Substitutions in an antibody Fv directed at a fungal PH domain

The target was the PH domain of sterol 3-beta-glucosyltransferase from Leptosphaeria maculans: DVSKTGYLSKRGRSKHNRYWFILRGDVLAYYTNPAELYFPRNRINLQYAISAEVLEPKRKGDEETSFVVTTDERTYQFKADSVASAREWVKSIQKVIF

The starting Fv, numbered sequentially along its heavy (H:) and light (L:) chains, was: VH: QVQLVQSGAEVKKPGASVKVSCKASGYNITYHYMSWVRQAPGQGLEWMGWISAFLRDTSYNQKLQGRVTMTTDTSTSTAYMELRSLRSDDTAVYYCARGEPGRPFSLLYWGQGTLVTVSS VL: DIVMTQSPDSLAVSLGERATINCKSSQSLQHGERKIQFLTWYQQKPGQPPKLLIYWASTRASGVPDRFSGSGSGTDFTLTISSLQAEDVAVYYCQSLRDFRLTFGQGTKLEIK

Computed backbone of the complex, before any changes:
Amino acid sequence: DVSKTGYLSKRGRSKHNRYWFILRGDVLAYYTNPAELYFPRNRINLQYAISAEVLEPKRKGDEETSFVVTTDERTYQFKADSVASAREWVKSIQKVIF
Amino acid sequence: QVQLVQSGAEVKKPGASVKVSCKASGYNITYHYMSWVRQAPGQGLEWMGWISAFLRDTSYNQKLQGRVTMTTDTSTSTAYMELRSLRSDDTAVYYCARGEPGRPFSLLYWGQGTLVTVSS
Amino acid sequence: DIVMTQSPDSLAVSLGERATINCKSSQSLQHGERKIQFLTWYQQKPGQPPKLLIYWASTRASGVPDRFSGSGSGTDFTLTISSLQAEDVAVYYCQSLRDFRLTFGQGTKLEIK
């Protein structure tokens, strides 16, 4: 019941960290190594999510690869490897929420 | 400031098409949904659909059954709604509307409305 | 598709009194374990577009007076005006969001008694 997998860079405290993400049902789990899926680095429970949206680039010419997932407690920021990937991640997460 | 300004009133005959424009200012339409809502005289609100330019995606009210097409022109910051094969019961005021980030389908900003009259 | 039913279709309430408008959906509008309700209320005065009042069933939009409140969950929702003012004469609509589709109730006309 995996609906999407792939690399995303997730914003941490001071920088983005690249992880392997697996979207299964309403859980977005991520791993440091896609070859070792014993237990995730962490999980984001999309039952708490209220939106997923692409971020407008701050600088002209920057790629439209960043998006956010908003929950009632915080906002998570991600950067995909391409515009097409960002689009598909946002669509996949929105299907869980809406 | 977000502002939505729609094209002027139109009178059409049954069988024709109408294309209503909605010019947006104060934001980049690429990154936000645009919904279209209509209201027949003396009647309630009816959602027609939405479009997202970035997501390259639309959702249409099934009751309109392939008669509606929504598009955007990001270079002119304009959204369009085209309704084909018009019938007299398509007479209505047509609105464009959008929500805010985080709640795109709770419609905060509305155009002024465009009256489309379909009569023989 | 979701059916949204408002009651009453119209009501008359004296100035300063409480007005209550109900909205029922044919399917649950609840999302997630936090029980976020995808239910929105609008006010519409003659000749004007609708005005957003309340989203997520109970959160007032910016600039909406405190006398407006929303409540409810799942399939049953209520809009309350605690002390009716003359400018509150309008038609009120609820709106659902489910499966990327929006559905409006038929509207409730509020008048001064």

All structures and binding effects described here were computed, and none were measured.

The first design carried H:p.Tyr31Ala/H:p.Gly102Leu/L:p.Phe100Tyr, and its predicted binding deteriorated sharply from the start. Originally, H:Tyr31 in CDR-H1 lay against target Val54, Glu56, Pro57 and Glu64, H:Gly102 in CDR-H3 made a backbone hydrogen bond to target Glu53, and L:Phe100 in CDR-L3 covered target Gln94, Lys95 and Phe98. The variant could not be placed reliably, and no single substitution could be blamed.

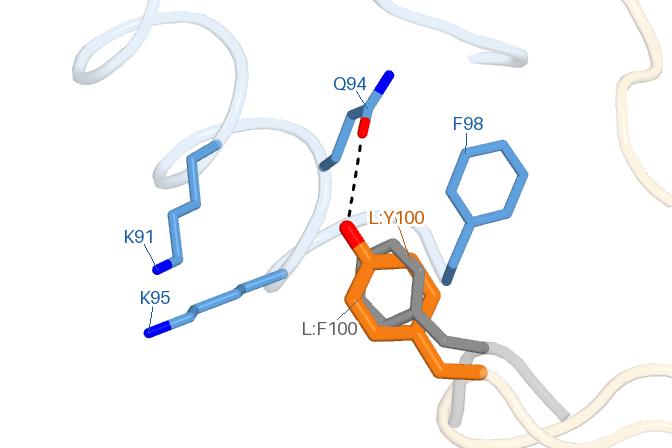
L:p.Phe100Tyr is shown with target Lys91, Gln94, Lys95 and Phe98, with the old side chain gray, the new one orange and target residues blue. The close-ups each come from a single predicted structure, whose polar contacts are dashed; the text goes by what most predictions agree on, which may be fewer bonds.

Once L:p.Phe38Ala/L:p.Asp99Phe was in the sequence, expected affinity was much lower. L:Phe38 in CDR-L1 had rested on target Ile97 and Phe98, which alanine did not reach. The new L:Phe99 touched target Phe98 but lacked the aspartate's backbone hydrogen bond, and CDR-H3 lost its hold on that residue. The pocket around it seemed to have loosened.

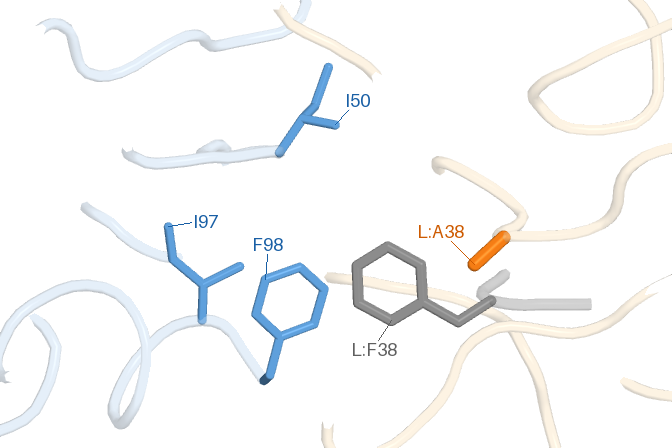
L:p.Phe38Ala is shown with target Ile50, Ile97 and Phe98.

The H:p.Leu55Gln/H:p.Gly102Asp/H:p.Phe105Met substitutions severely compromised predicted affinity, and no dependable complex emerged. H:Leu55 in CDR-H2 had lain along target Arg87, Val90 and Lys91, and H:Phe105 against target Phe98. Weaker nonpolar packing or an acid beside target Glu53 could each have contributed.

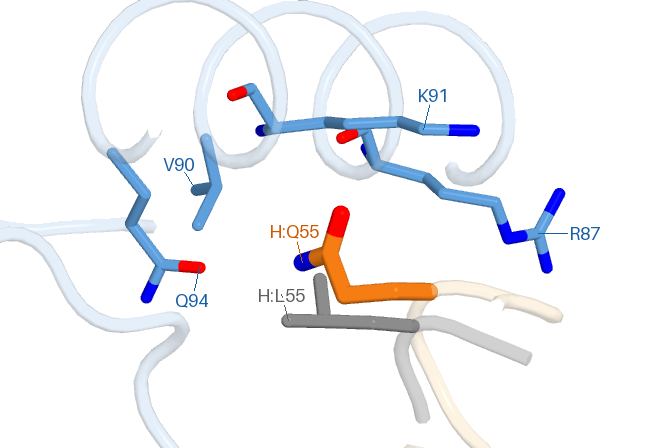
H:p.Leu55Gln is shown with target Arg87, Val90, Lys91 and Gln94.

The modelled interaction of the L:p.Gly32Ala design kept roughly the strength of the current lead, still the starting Fv, and the substitution was not retained. The CDR-L1 glycine had only grazed target Gln47, and alanine made no lasting contact. Neighboring L:His31 lost its target contacts while L:Phe38 gained target Ile50, possibly an even exchange.

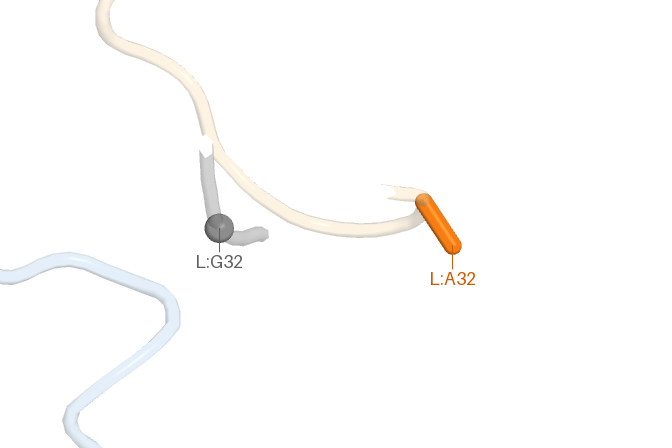
L:p.Gly32Ala is shown with the old binder overlaid on the new pose and no target residue close enough to draw.

The binder bearing L:p.Trp56Asp was predicted to perform like the current lead, which stayed in place. The CDR-L2 tryptophan's contact with target Ile50 disappeared, but H:Arg103 moved against that residue, perhaps compensating.

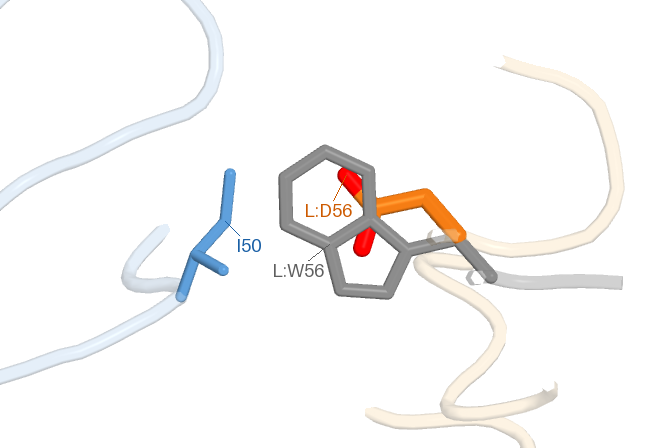
L:p.Trp56Asp is shown with target Ile50.

For H:p.Tyr31Arg/L:p.Arg34His, computed binding deteriorated greatly, and the binder's placement became uncertain. The design gave up both the tyrosine's broad contact and the salt bridges from L:Arg34 in CDR-L1 to target Asp72 and Glu73. Their separate costs were unresolved.

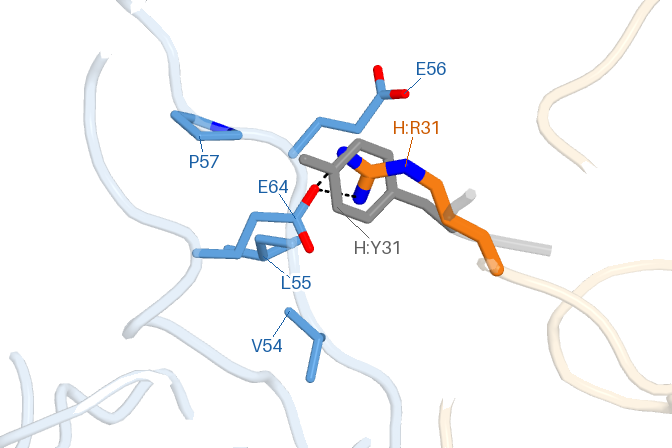
H:p.Tyr31Arg is shown with target Val54, Glu56, Pro57 and Glu64.

With L:p.Gly32Pro in place, predicted affinity was far lower, and no credible binding mode was found. Since this position scarcely met the target and tolerated alanine, proline probably restricted the backbone to shapes that suited CDR-L1 poorly.

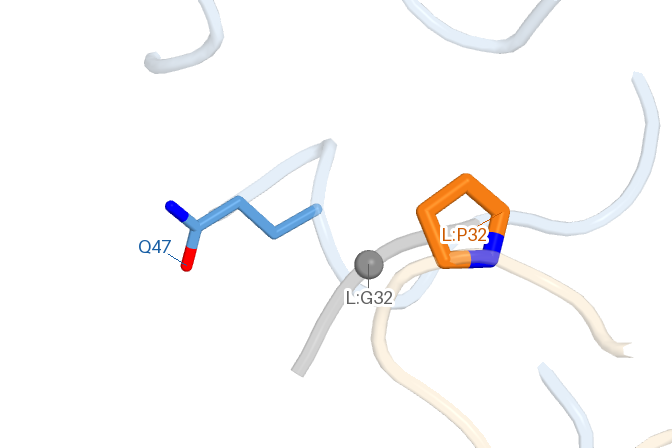
L:p.Gly32Pro is shown with target Gln47.

The H:p.Phe54Glu/H:p.Arg56Gln/L:p.Phe100Ile combination badly compromised expected affinity and gave no reliable structure. H:Phe54 in CDR-H2 had nestled among target Val54, Glu64, Val83 and Arg87, with H:Arg56 also against Arg87. A carboxylate in that partly nonpolar site, beside another acid, was a plausible but unisolated cause.

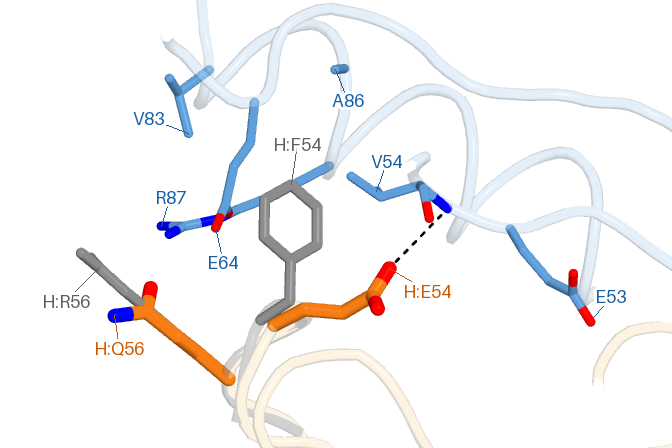
H:p.Phe54Glu/H:p.Arg56Gln is shown with target Val54, Glu64, Val83 and Arg87.

The modelled interaction of H:p.Phe54Leu/L:p.Phe100Leu lost strength against the current lead. H:Leu54 kept the backbone hydrogen bond to target Arg87 but no longer rested on that side chain or on target Val83. L:Leu100 touched only target Phe98, from which CDR-H3 withdrew. Both sites remained nonpolar but appeared less well filled.

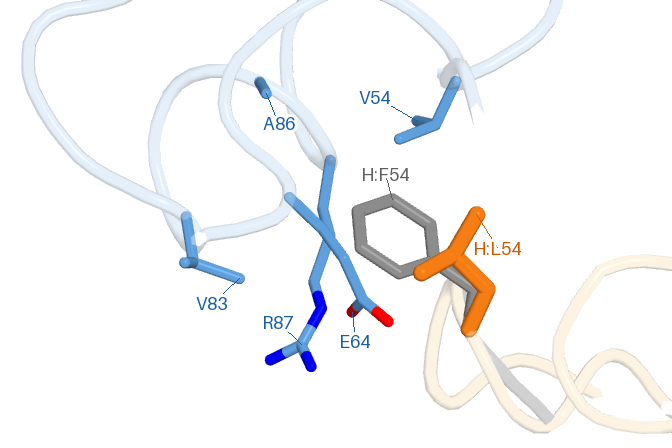
H:p.Phe54Leu is shown with target Val54, Glu64, Val83, Ala86 and Arg87.

The binder bearing L:p.Glu33Gly outperformed the current lead in the predictions and replaced it. The glutamate had touched target Gln47 and hydrogen-bonded to target Tyr48, whereas glycine bonded to Gln47 through its backbone. L:His31 lost its contacts, but L:Arg34, L:Lys35 and L:Phe38 gained target Ile97, Tyr48 and Ile50, respectively. Added flexibility may have let CDR-L1 settle more favorably.

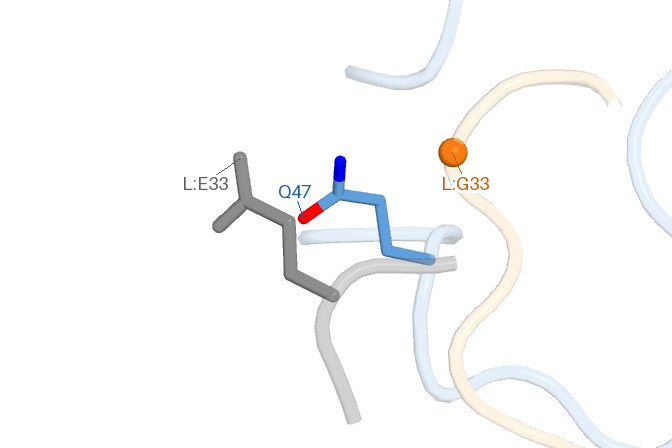
L:p.Glu33Gly is shown with target Gln47, with the old binder overlaid on the new pose.

For H:p.Arg56Glu, predicted binding deteriorated. A close approach of like charges gave way to a salt bridge with target Arg87, which would ordinarily be expected to help. L:Lys35 lost target Tyr48 elsewhere, but the local contacts did not explain the result.

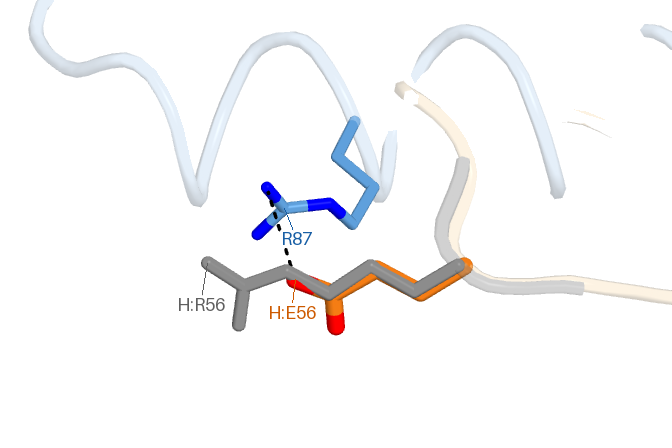
H:p.Arg56Glu is shown with target Arg87.

Once H:p.Asn28Arg/H:p.Asp57Arg/H:p.Pro104Ile was introduced, computed affinity was lower. H:Arg28 in CDR-H1 met target Glu56 more fully, and H:Ile104 in CDR-H3 added target Glu53 to the proline's contact with target Phe98. However, H:Arg57 in CDR-H2 put a positive charge against target Lys91 where an acid had been, which may have outweighed those additions.

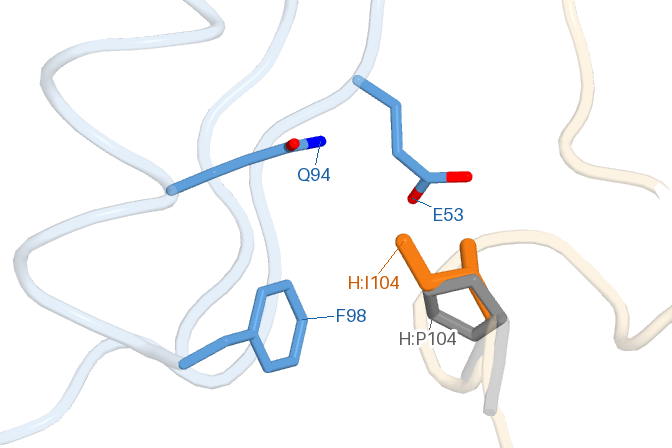
H:p.Pro104Ile is shown with target Glu53, Gln94 and Phe98.

The H:p.Phe54Leu/H:p.Pro104Lys pair heavily compromised predicted affinity. Leucine again covered less than phenylalanine, resting only on target Val54, and H:Arg56 left target Arg87. H:Lys104 formed a salt bridge with target Glu53 but abandoned target Phe98. The ion pair apparently could not repay the lost packing.

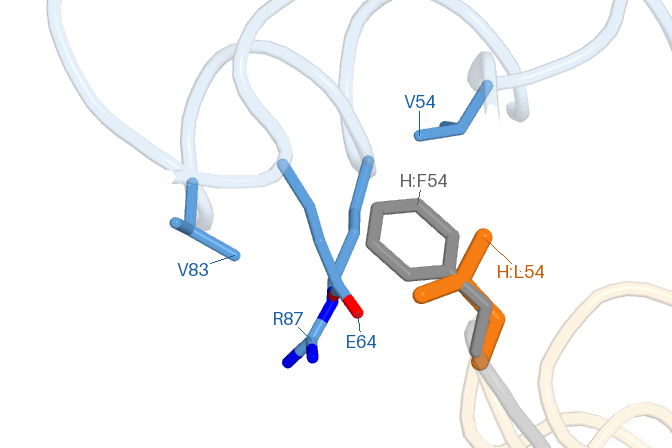
H:p.Phe54Leu is shown with target Val54, Glu64, Val83 and Arg87.

The modelled interaction of H:p.Gly102Lys/L:p.Ile36Val gained strength, making this design the current lead. In place of glycine's backbone bond, H:Lys102 formed a salt bridge with target Glu53 and a hydrogen bond to target Thr70. L:Val36 in CDR-L1 only brushed target Tyr48 and Ile50, which isoleucine had contacted firmly. The lysine, complementing an acidic strand without displacing a contact with Phe98, seemed the likelier contributor, though it was not tested alone.

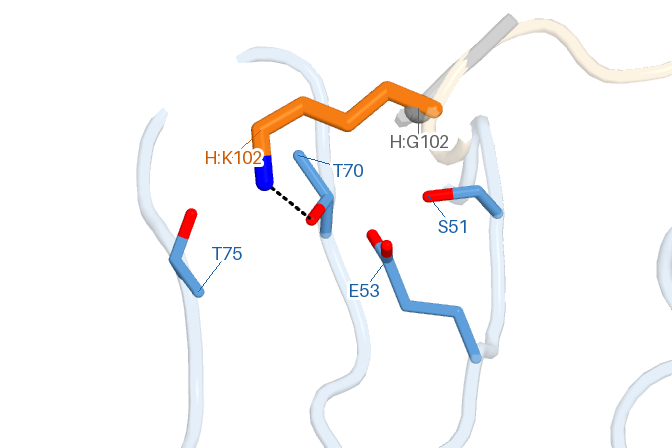
H:p.Gly102Lys is shown with target Ser51, Glu53, Thr70 and Thr75.

The binder bearing H:p.Tyr33His/H:p.Pro104Ile/L:p.Phe100Leu was predicted to outperform the current lead and succeeded it. H:His33 in CDR-H1 lost the tyrosine's hydrogen bond to target Gln94, while H:Ile104 spanned target Glu53 and Phe98. This time L:Leu100 preserved the phenylalanine's contacts, and L:Val36 closed on target Ile50. Both H:Ile104 and L:Leu100 had appeared in weaker designs, so their value probably depended on the accompanying residues.

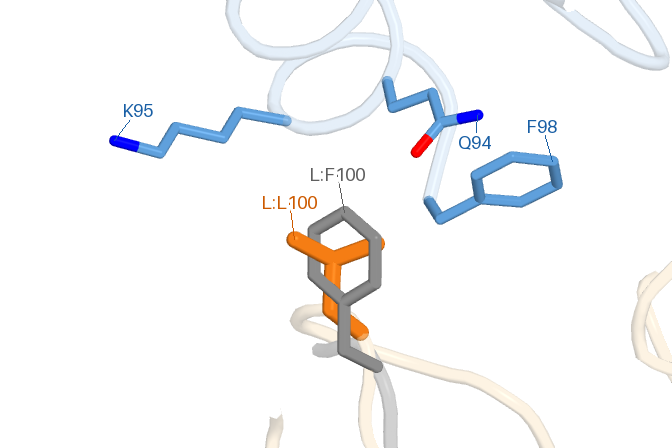
L:p.Phe100Leu is shown with target Gln94, Lys95 and Phe98.

For H:p.Tyr31Lys, expected binding deteriorated steeply. Lysine formed a salt bridge with target Glu64, the tyrosine's hydrogen-bond partner, but lost target Val54 and Pro57, and packing loosened elsewhere. Consistent with the alanine and arginine designs, this site seemed to need a broad ring more than a complementary charge.

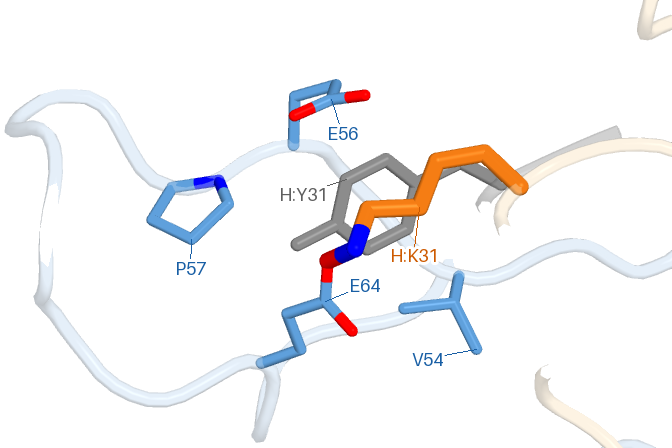
H:p.Tyr31Lys is shown with target Val54, Glu56, Pro57 and Glu64.

With L:p.Asp99Asn in the sequence, predicted affinity was much lower, and the complex could not be modelled with confidence. The aspartate had bonded to target Phe98 only backbone to backbone, as asparagine also could, so the contacts offered no explanation. The carboxylate may have helped to shape CDR-L3.

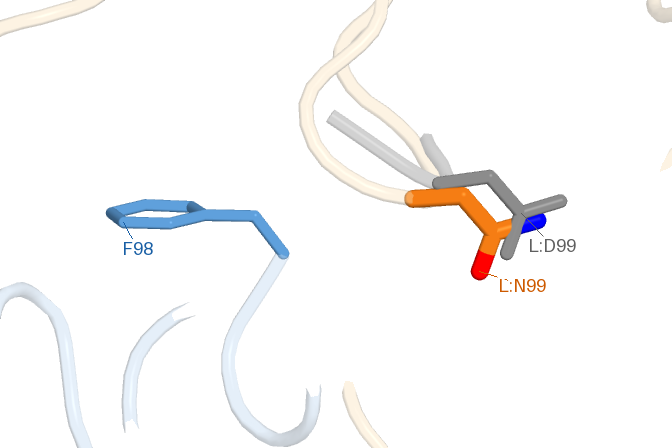
L:p.Asp99Asn is shown with target Phe98, with the variant overlaid on the earlier design's pose.

The H:p.Arg56Gln/H:p.Phe105Tyr/L:p.Leu100Val substitutions compromised computed affinity. H:Gln56 still touched target Arg87, and H:Tyr105 still touched target Phe98. The shorter L:Val100 kept its backbone bond but lost the packing against target Gln94, Lys95 and Phe98, and H:Ile104 also left Phe98. An underfilled pocket was a reasonable inference.

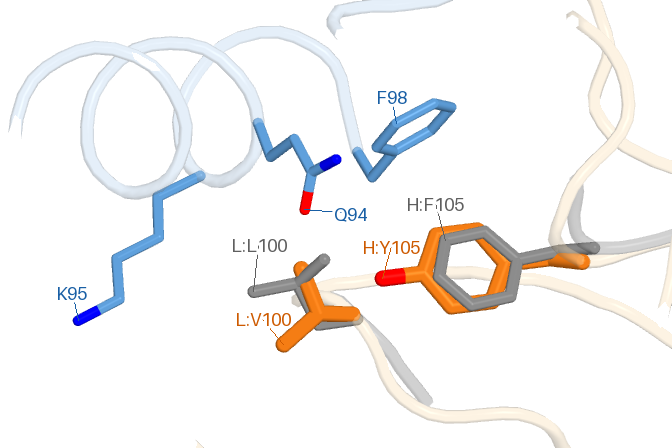
L:p.Leu100Val/H:p.Phe105Tyr is shown with target Gln94, Lys95 and Phe98.

The best design overall carried H:p.Tyr33His/H:p.Gly102Lys/H:p.Pro104Ile/L:p.Glu33Gly/L:p.Ile36Val/L:p.Phe100Leu. It had a confidently modelled interface and was predicted to bind far better than the starting Fv. Its sequence was: VH: QVQLVQSGAEVKKPGASVKVSCKASGYNITYHHMSWVRQAPGQGLEWMGWISAFLRDTSYNQKLQGRVTMTTDTSTSTAYMELRSLRSDDTAVYYCARGEPKRIFSLLYWGQGTLVTVSS VL: DIVMTQSPDSLAVSLGERATINCKSSQSLQHGGRKVQFLTWYQQKPGQPPKLLIYWASTRASGVPDRFSGSGSGTDFTLTISSLQAEDVAVYYCQSLRDLRLTFGQGTKLEIK

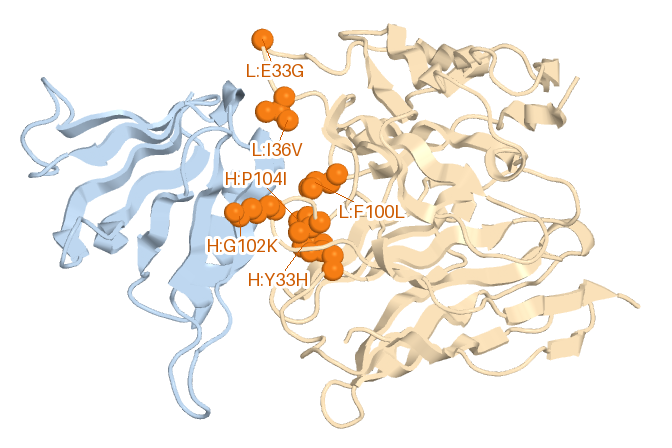
The final complex is shown with the target pale blue, the binder pale orange and side chains that differ from the start as orange spheres.

The predictions favored a nonpolar enclosure for target Phe98, built from H:Ile104, H:Phe105, L:Phe38, L:Leu97 and leucine or phenylalanine at L:100, with aspartate kept at L:99. They favored tyrosine at H:31 over target Val54 and Pro57, and phenylalanine at H:54 and leucine at H:55 along the helix bearing target Val83, Arg87 and Val90, flanked by H:Arg56 and H:Asp57. Lysine at H:102 appeared to suit target Glu53 and Thr70, although the final model showed a backbone bond and packing there in place of the salt bridge. Near target Gln47 and Tyr48, glycine at L:33 was preferred, while L:Trp56 seemed dispensable.

The predictions disfavored proline at L:32, asparagine at L:99, glutamate at H:56 and, less certainly, smaller side chains at H:54 and L:38, valine at L:100 or a positive charge facing target Lys91. New salt bridges accompanied weaker predicted binding wherever they came at the expense of nonpolar packing on target Val54, Pro57 or Phe98.